# Reading nanobody mutations against a GntR family regulator

The target is a GntR family transcriptional regulator from Eubacteriales, possibly a single domain of the full protein. The site considered here combines a largely hydrophobic surface formed by helices with a neighbouring loop that carries prolines and charged residues.

Target sequence: MAFEEGVSIYLQVARMVEDDILAGRLGAEDPVPSTNAFARHFNINPATVAKGFALLVDEGIIYKRRGLGMFVTPQGREIVRGKRRRTFFETRIPALCAEARALGVEPAQFAAAVRNCMEQNGGEKI

Starting nanobody: QVKLEESGGGLVQAGGSLRLSCAASGRTDSIFYMGWFRQTPGKERELVAAIFLESGSTHYADSVKGRFTISRDNAKSTVYLQMNSLKPEDTAVYYCAARLFFTPFQYWGPGTQVTVSS

Predicted complex (target, then binder):
């Protein structure tokens, strides 16, 4: 996995952890990889990883157990979900709408395409 | 890439014990956790036990708690599943699994048969 240009690496570190939590691959009280293990795997500065982890601690998503490393808080997934939903509706959707307008996509056509996409994938689960 | 090889399966009477081993090779320094899943015909694979290699934290399915113990030897990149007090319902193909940091998929071994006779 490569880091994106134009985004601070420590923010991307935090996002990777959040993605695992949101997807359920890391659950409440699960350990997070240590800063050194993370840094070795991605060949980046451990201080940069620590900065990313510090953001997650400040937000209450992970917490430190002295001498044992970092762990996901019981409320971590809900915090991540709330934060990602706000970004989705406040940033991602407006940006997508601006692009759709620039391409001349009619609102009804756009809405139908979104609905079809969501219903098609939802039909494969429960 | 990671390659997994299981060993230790076989036939055992109810109440008996078996020990499974799973050796990992390749990029083993990137493995986040290893564990064991099992599958009976017509059913999905279910988690049996997992261990986070760095912390030593473990997870067990409720059906095996108190009977099975997962352990690790990080120097050999190997995990073990000690299965005690075996029951006929433990009969399954047991698969070793490993997941690397922040990947959405797991690596799987070829599986080893465990058969517990009454």
């Amino acid at each position: 996995m490569a880091f994106e240009e134009g985004v601070s690496i420590y923010l991307q570190v935090a996002r990777m952890v959040e993605d695992d939590i949101l997807a359920g691959r890391l659950g409440a009280e699960d350990p997070v990889p240590s800063t050194n293990a993370f840094a070795r795997h991605f060949n980046i500065n451990p201080a940069t990883v620590a900065k990313g982890f510090a953001l997650l601690v400040d937000e209450g998503i992970i917490y430190k157990r002295r001498g044992l490393g970092m762990f996901v808080t019981p409320q971590g997934r809900e915090i991540v979900r709330g934060k990602r939903r706000r970004t989705f509706f406040e940033t991602r959707i407006p940006a997508l709408c601006a692009e759709a307008r620039a391409l001349g996509v009619e609102p009804a056509q756009f809405a139908a395409a979104v609905r079809n996409c969501m219903e098609q994938n939802g039909g494969e689960k429960i | 890439q990671v390659k997994l090889e299981e060993s230790g399966g076989g036939l055992v009477q109810a109440g008996g014990s078996l020990r499974l081993s799973c050796a990992a090779s390749g990029r083993t320094d990137s493995i986040f956790y290893m564990g064991w899943f099992r599958q009976t015909p017509g059913k999905e694979r279910e988690l049996v036990a997992a261990i986070f290699l760095e912390s030593g934290s473990t997870h067990y399915a409720d059906s095996v708690k108190g009977r099975f113990t997962i352990s690790r030897d990080n120097a050999k990149s190997t995990v073990y599943l000690q299965m005690n007090s075996l029951k006929p319902e433990d009969t399954a193909v047991y698969y070793c699994a490993a997941r690397l940091f922040f990947t959405p998929f797991q690596y799987w071994g070829p599986g080893t048969q465990v058969t517990v006779s009454s």

Residues are numbered sequentially along each chain, without an antibody numbering scheme. Every structure here is a prediction, and every effect on binding is computed from the modelled interface rather than measured.

At the start, the binder's CDR2 lies along the target loop. Its F52, S55 and S57 gather around target P31, while its H59 and E54 form hydrogen bonds to target D30 and S34, respectively. From CDR3, F101 and F102 meet the helices, and R99 forms a salt bridge with target D20. In CDR1, F32 rests against target L26 and P33, and S30 hydrogen-bonds to target H41. This design is the first running best.

## F52Y

What does adding a hydroxyl to this CDR2 ring do? With F52Y, the nanobody is predicted to bind more weakly. The phenylalanine lies against target D30 and P31, and the tyrosine variant cannot be placed reliably. The hydroxyl may lack room or a polar partner there, and F52 stays.

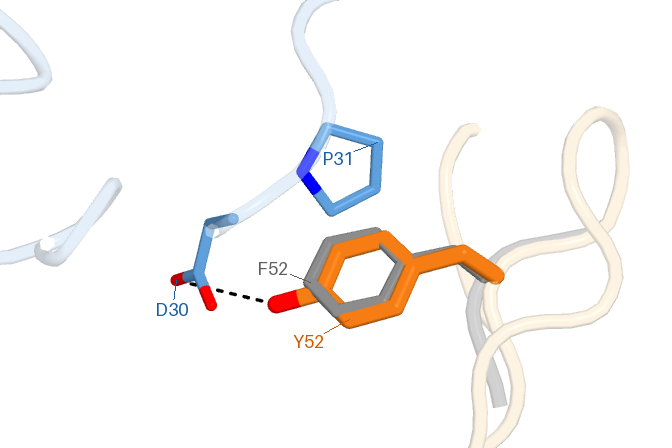
F52Y is shown beside target D30 and P31, with the old side chain gray, the new one orange and target residues blue. Only one of the repeated predictions is pictured each time, with dashes for its possible hydrogen bonds; the text follows the consensus of the predictions, so the two can differ.

## T103I

How does a more hydrophobic residue fare at this CDR3 position? Computed binding goes down sharply with T103I, so it is dropped. The threonine only grazes target R25, and the variant has no dependable binding geometry. So slight a contact does not explain so large a loss.

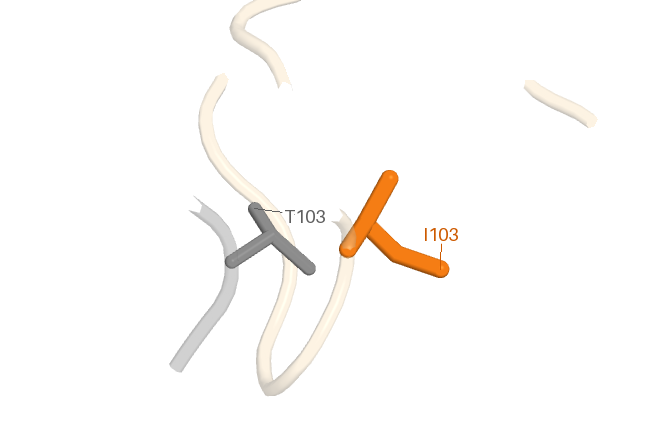
T103I is shown with the variant laid onto the earlier design's pose, with no target residue close enough to draw.

## S57I and F102Y

What happens when S57I in CDR2 accompanies F102Y in CDR3? Predicted binding is essentially unchanged, and the starting design remains the running best.

Binder I57 keeps the serine's contact with target P31 and also reaches target F71. Binder F102 nestles among target M16, V17, D20, P33, F38 and F42, whereas the tyrosine meets target M1, M16 and F42. A gain at one position might offset a loss at the other, but the pair cannot establish that.

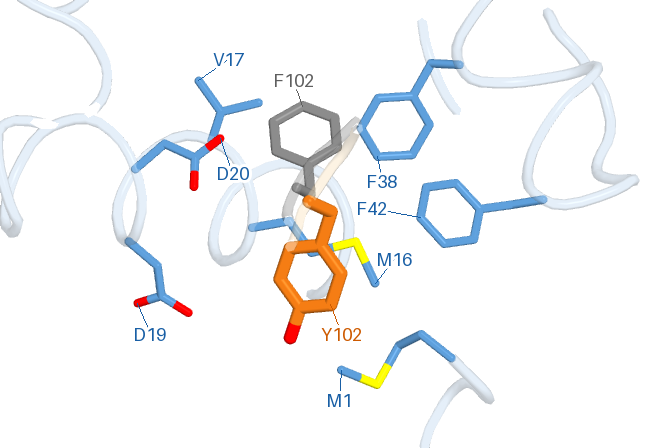
F102Y is shown with target M1, M16, V17, D19, D20, F38 and F42.

## S55T

Does an extra methyl group matter here in CDR2? S55T is predicted to be very harmful and is not kept. The serine sits against target P31, and with threonine the model finds no convincing placement for the nanobody. Both residues carry a hydroxyl, so the difficulty may lie in the fit or the loop shape that serine allows.

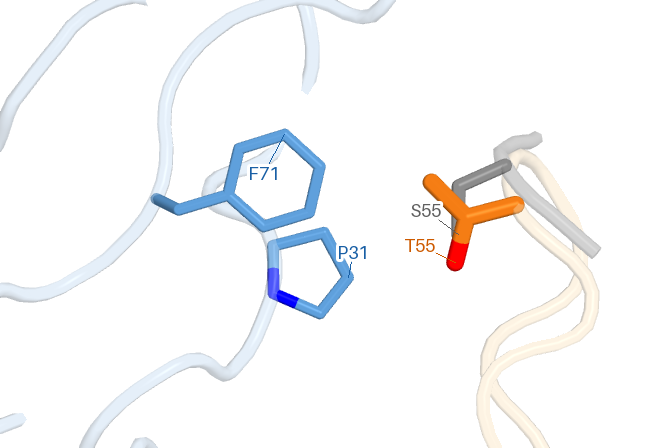
S55T is shown near target P31 and F71.

## S57V

What about valine in place of binder S57? The S57V variant is predicted to bind much more tightly and becomes the running best.

Valine touches target P31 just as serine does, but its nonpolar surface plausibly suits the proline ring better. Elsewhere, binder R99 gains a hydrogen bond to the backbone of target R25. A hydrophobic preference at position 57 fits the earlier isoleucine result if F102Y masks a benefit, though isoleucine could also simply be too large.

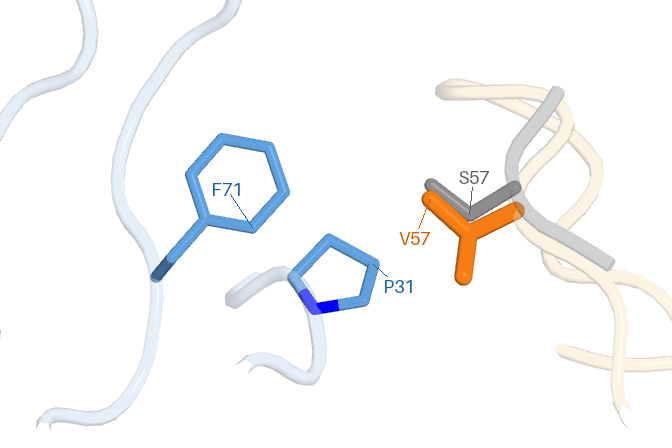
S57V is shown with target P31 and F71.

## F102V

Can valine stand in for this CDR3 aromatic ring? F102V reduces predicted binding, so phenylalanine stays. The valine still reaches target M16, F38 and F42 but gives up V17, D20 and P33. Binder R99 also loses its hydrogen bond to the target R25 backbone. The smaller side chain probably leaves this hydrophobic patch partly uncovered.

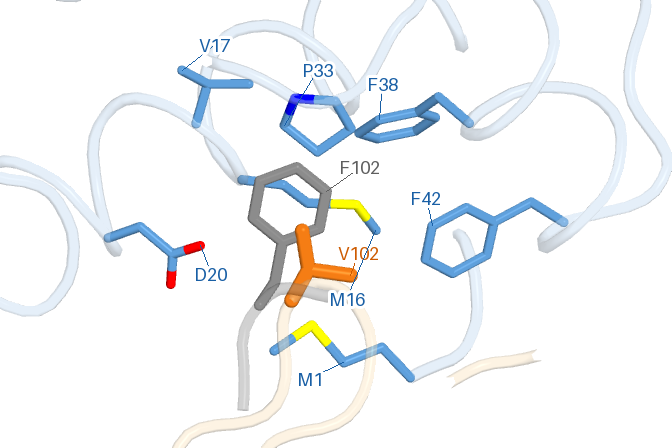
F102V is shown among target M1, M16, V17, D20, P33, F38 and F42.

## D29N and S55G

What follows from pairing D29N in CDR1 with S55G in CDR2? Computed binding goes down steeply, and neither mutation is kept. Binder D29 has no lasting target contact, binder S55 leans on target P31, and the variant's position is too uncertain to assign new contacts. Together with S55T, this suggests a specific need for serine, although D29N may contribute.

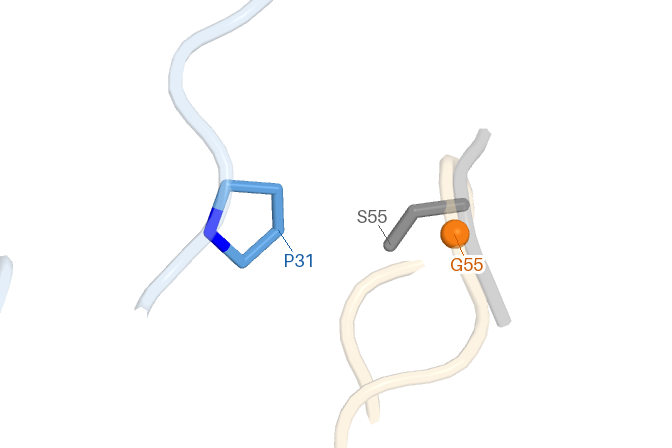
S55G is shown next to target P31.

## F52Q and H59N

How do the amides introduced by F52Q and H59N compare with the CDR2 rings they replace? This variant is predicted to bind far more weakly and is set aside.

In the running best, binder F52 covers target L26, D30 and P31, and binder H59 hydrogen-bonds to target D30. The variant yields no trustworthy complex. Lost aromatic surface and a shorter reach at position 59 are both possible causes.

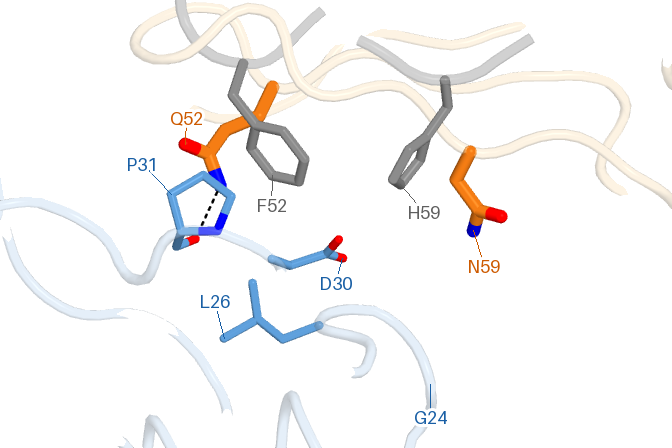
F52Q and H59N are shown with target G24, L26, D30 and P31.

## E54A

What if the CDR2 glutamate is trimmed to alanine? Predicted binding is greatly reduced by E54A, and glutamate is retained. Binder E54 hydrogen-bonds to both the backbone and the side chain of target S34, while alanine makes no consistent contact. The carboxylate probably anchors CDR2 at this end of the target loop.

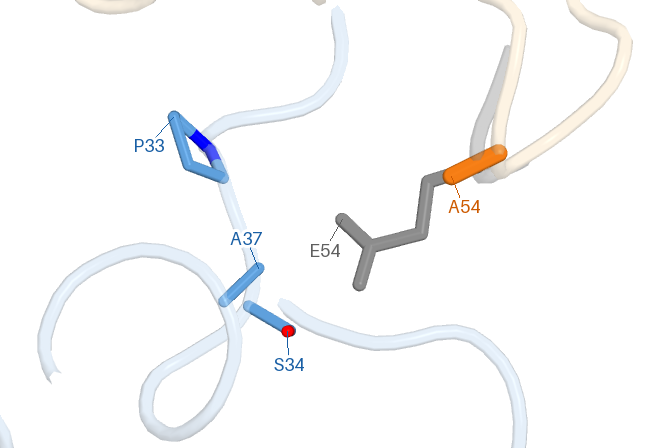
E54A is shown beside target P33, S34 and A37.

## F101M

How does a flexible chain compare with a ring at this CDR3 position? F101M improves predicted binding and joins S57V in the running best. Methionine preserves the contacts with target P33, A37, H41 and F42 and adds target F38. It can presumably bend into space that the rigid ring misses while remaining hydrophobic.

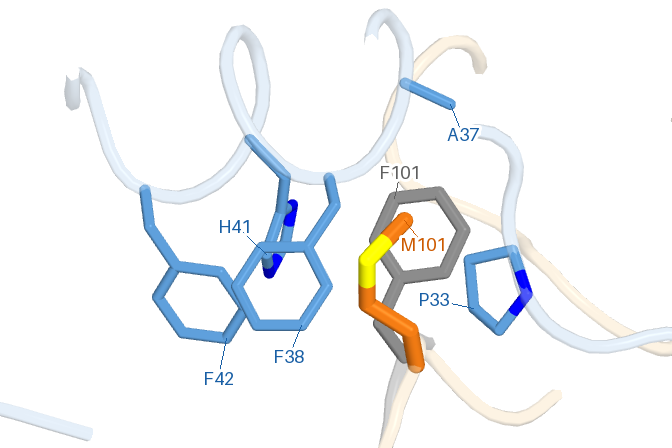
F101M is shown among target P33, A37, F38, H41 and F42.

## L100M and F102G

What do L100M and F102G do on either side of the new methionine? Together they are predicted to be very harmful, and both are discarded.

Binder position 100 touches target H41 with either residue. Glycine at 102 makes backbone hydrogen bonds to target D20 and R25, but all of the ring's packing disappears. Binder M101 shifts from target A37, H41 and F42 toward D20 and L26, and binder F32 picks up target H41. Given F102V, the missing ring is the likelier cause, though it is not isolated here.

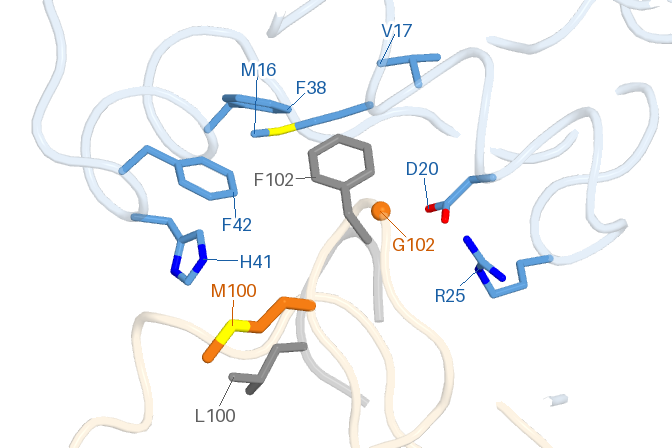
F102G and L100M are shown with target M16, V17, D20, R25, F38, H41 and F42.

## P104D

What does a negative charge do in place of the CDR3 proline? P104D leaves predicted binding about the same and is not adopted. The proline just brushes target R25, whereas aspartate forms a salt bridge with it. The cost of stripping water from the charges, or of loosening the loop, may cancel the attraction.

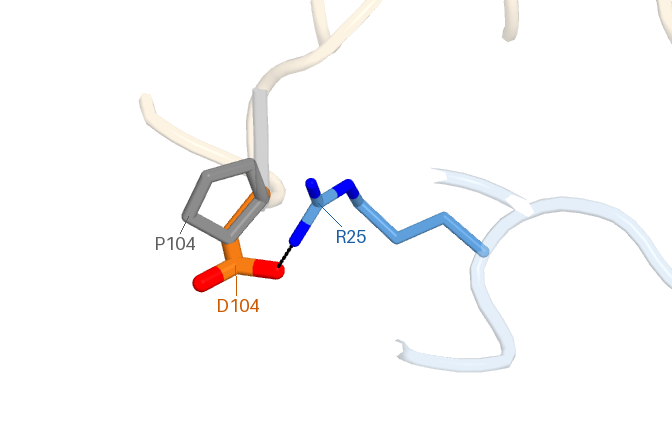
P104D is shown beside target R25.

## Y33K and H59R

How does the nanobody respond to positive charges from Y33K in CDR1 and H59R in CDR2? Computed binding goes up, and both mutations enter the running best.

Binder Y33 has no persistent contact, and the lysine only skims target R25. At binder position 59, a hydrogen bond to target D30 gives way to a salt bridge, with a further hydrogen bond to the backbone of target E29. Arginine's length and charge seem suited to this acidic stretch, but neither mutation is tested alone, so the gain belongs to the pair.

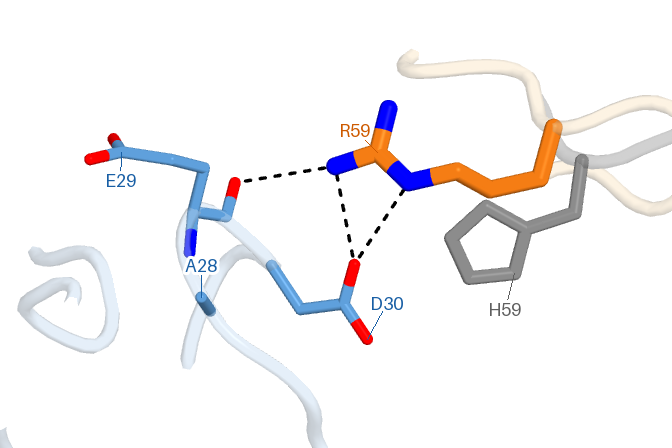
H59R is shown with target A28, E29 and D30.

## S30E and R99E

What comes of adding glutamates through S30E in CDR1 and R99E in CDR3? The pair is predicted to be harmful and is left behind.

Binder E30 lies against target H41, which serine by now scarcely reaches. Binder R99 sits near the like charge of target R25, yet rests against that residue, hydrogen-bonds to its backbone and pairs with target D20. Glutamate forfeits these interactions and puts a negative charge beside target D20, a plausible source of the decline.

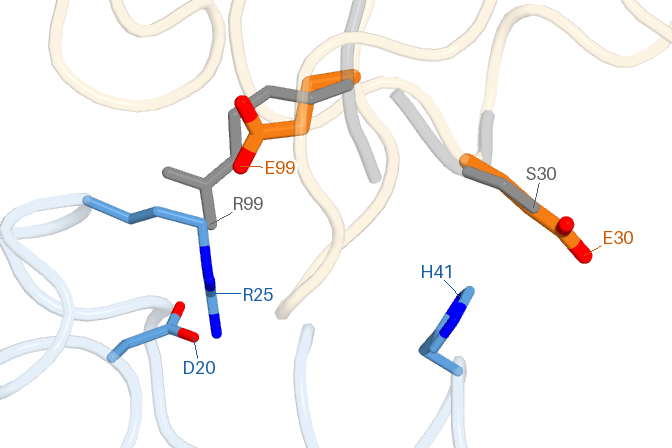
R99E and S30E are shown with target D20, R25 and H41.

## S30R

And if binder S30 becomes arginine? S30R is predicted to be harmless but brings no clear gain, so serine stays. Like glutamate, arginine makes fuller contact with target H41. This tolerance points toward R99E as the cause of the previous loss, without clearing S30E.

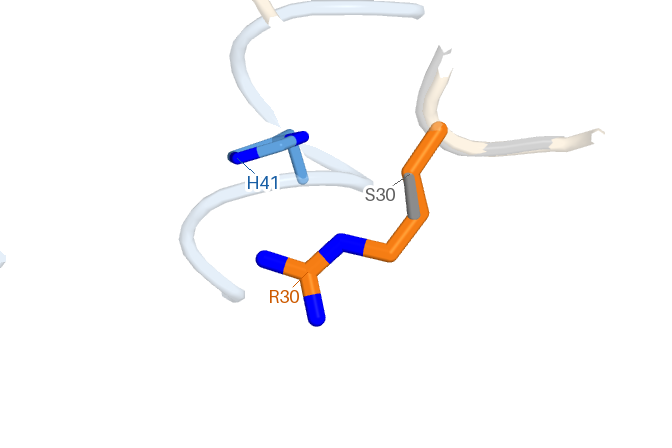
S30R is shown next to target H41.

## P104D and Q106D

What happens when P104D is combined with a second CDR3 aspartate, Q106D? Predicted binding is effectively unchanged, and the running best stands. Binder P104, now resting against target R25, again gives way to a salt bridge with that residue. Neither glutamine nor aspartate at binder position 106 steadily engages the target, so extra negative charge here appears to offer little.

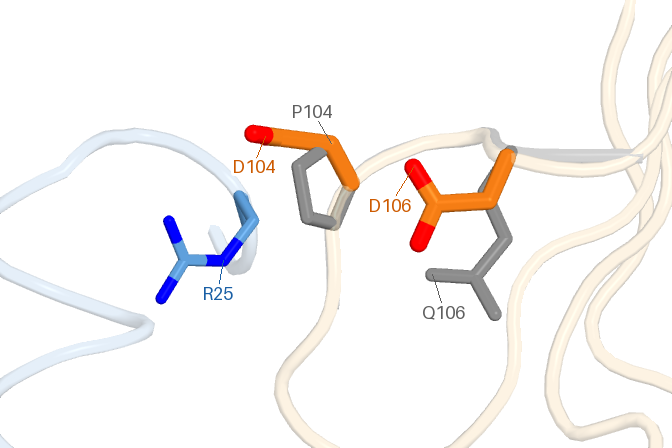
P104D and Q106D are shown with target R25.

## The resulting design

The best design overall carries Y33K, S57V, H59R and F101M. Its interface is modelled with confidence, and it is predicted to bind much more tightly than the starting nanobody.

Final sequence: QVKLEESGGGLVQAGGSLRLSCAASGRTDSIFKMGWFRQTPGKERELVAAIFLESGVTRYADSVKGRFTISRDNAKSTVYLQMNSLKPEDTAVYYCAARLMFTPFQYWGPGTQVTVSS

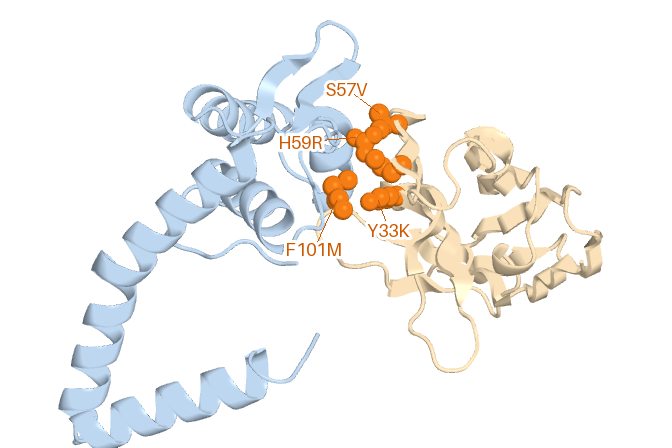
The whole final complex is shown with the target pale blue, the binder pale orange and the side chains that differ from the start as orange spheres.

## What this target wants from a binder

Against the target's helices, the predictions favor hydrophobic CDR3 side chains of particular shapes: a flexible methionine at binder position 101 and a full phenylalanine ring at 102. Beside them, they appear to favor binder R99 as the partner for target D20.

Around target P31, the preferred binder residues are phenylalanine at 52, serine at 55 and a small hydrophobic valine at 57. Polar contacts flank this cluster, with binder E54 holding target S34 and binder R59, favored in combination with K33, engaging target E29 and D30.

The predictions argue against shrinking binder F102, removing the E54 carboxylate, altering F52 or S55, introducing T103I and, less certainly, reversing the charge at 99. Added contacts at the rim, whether from arginine at binder position 30 or aspartate at 104, bring no clear gain in computed binding.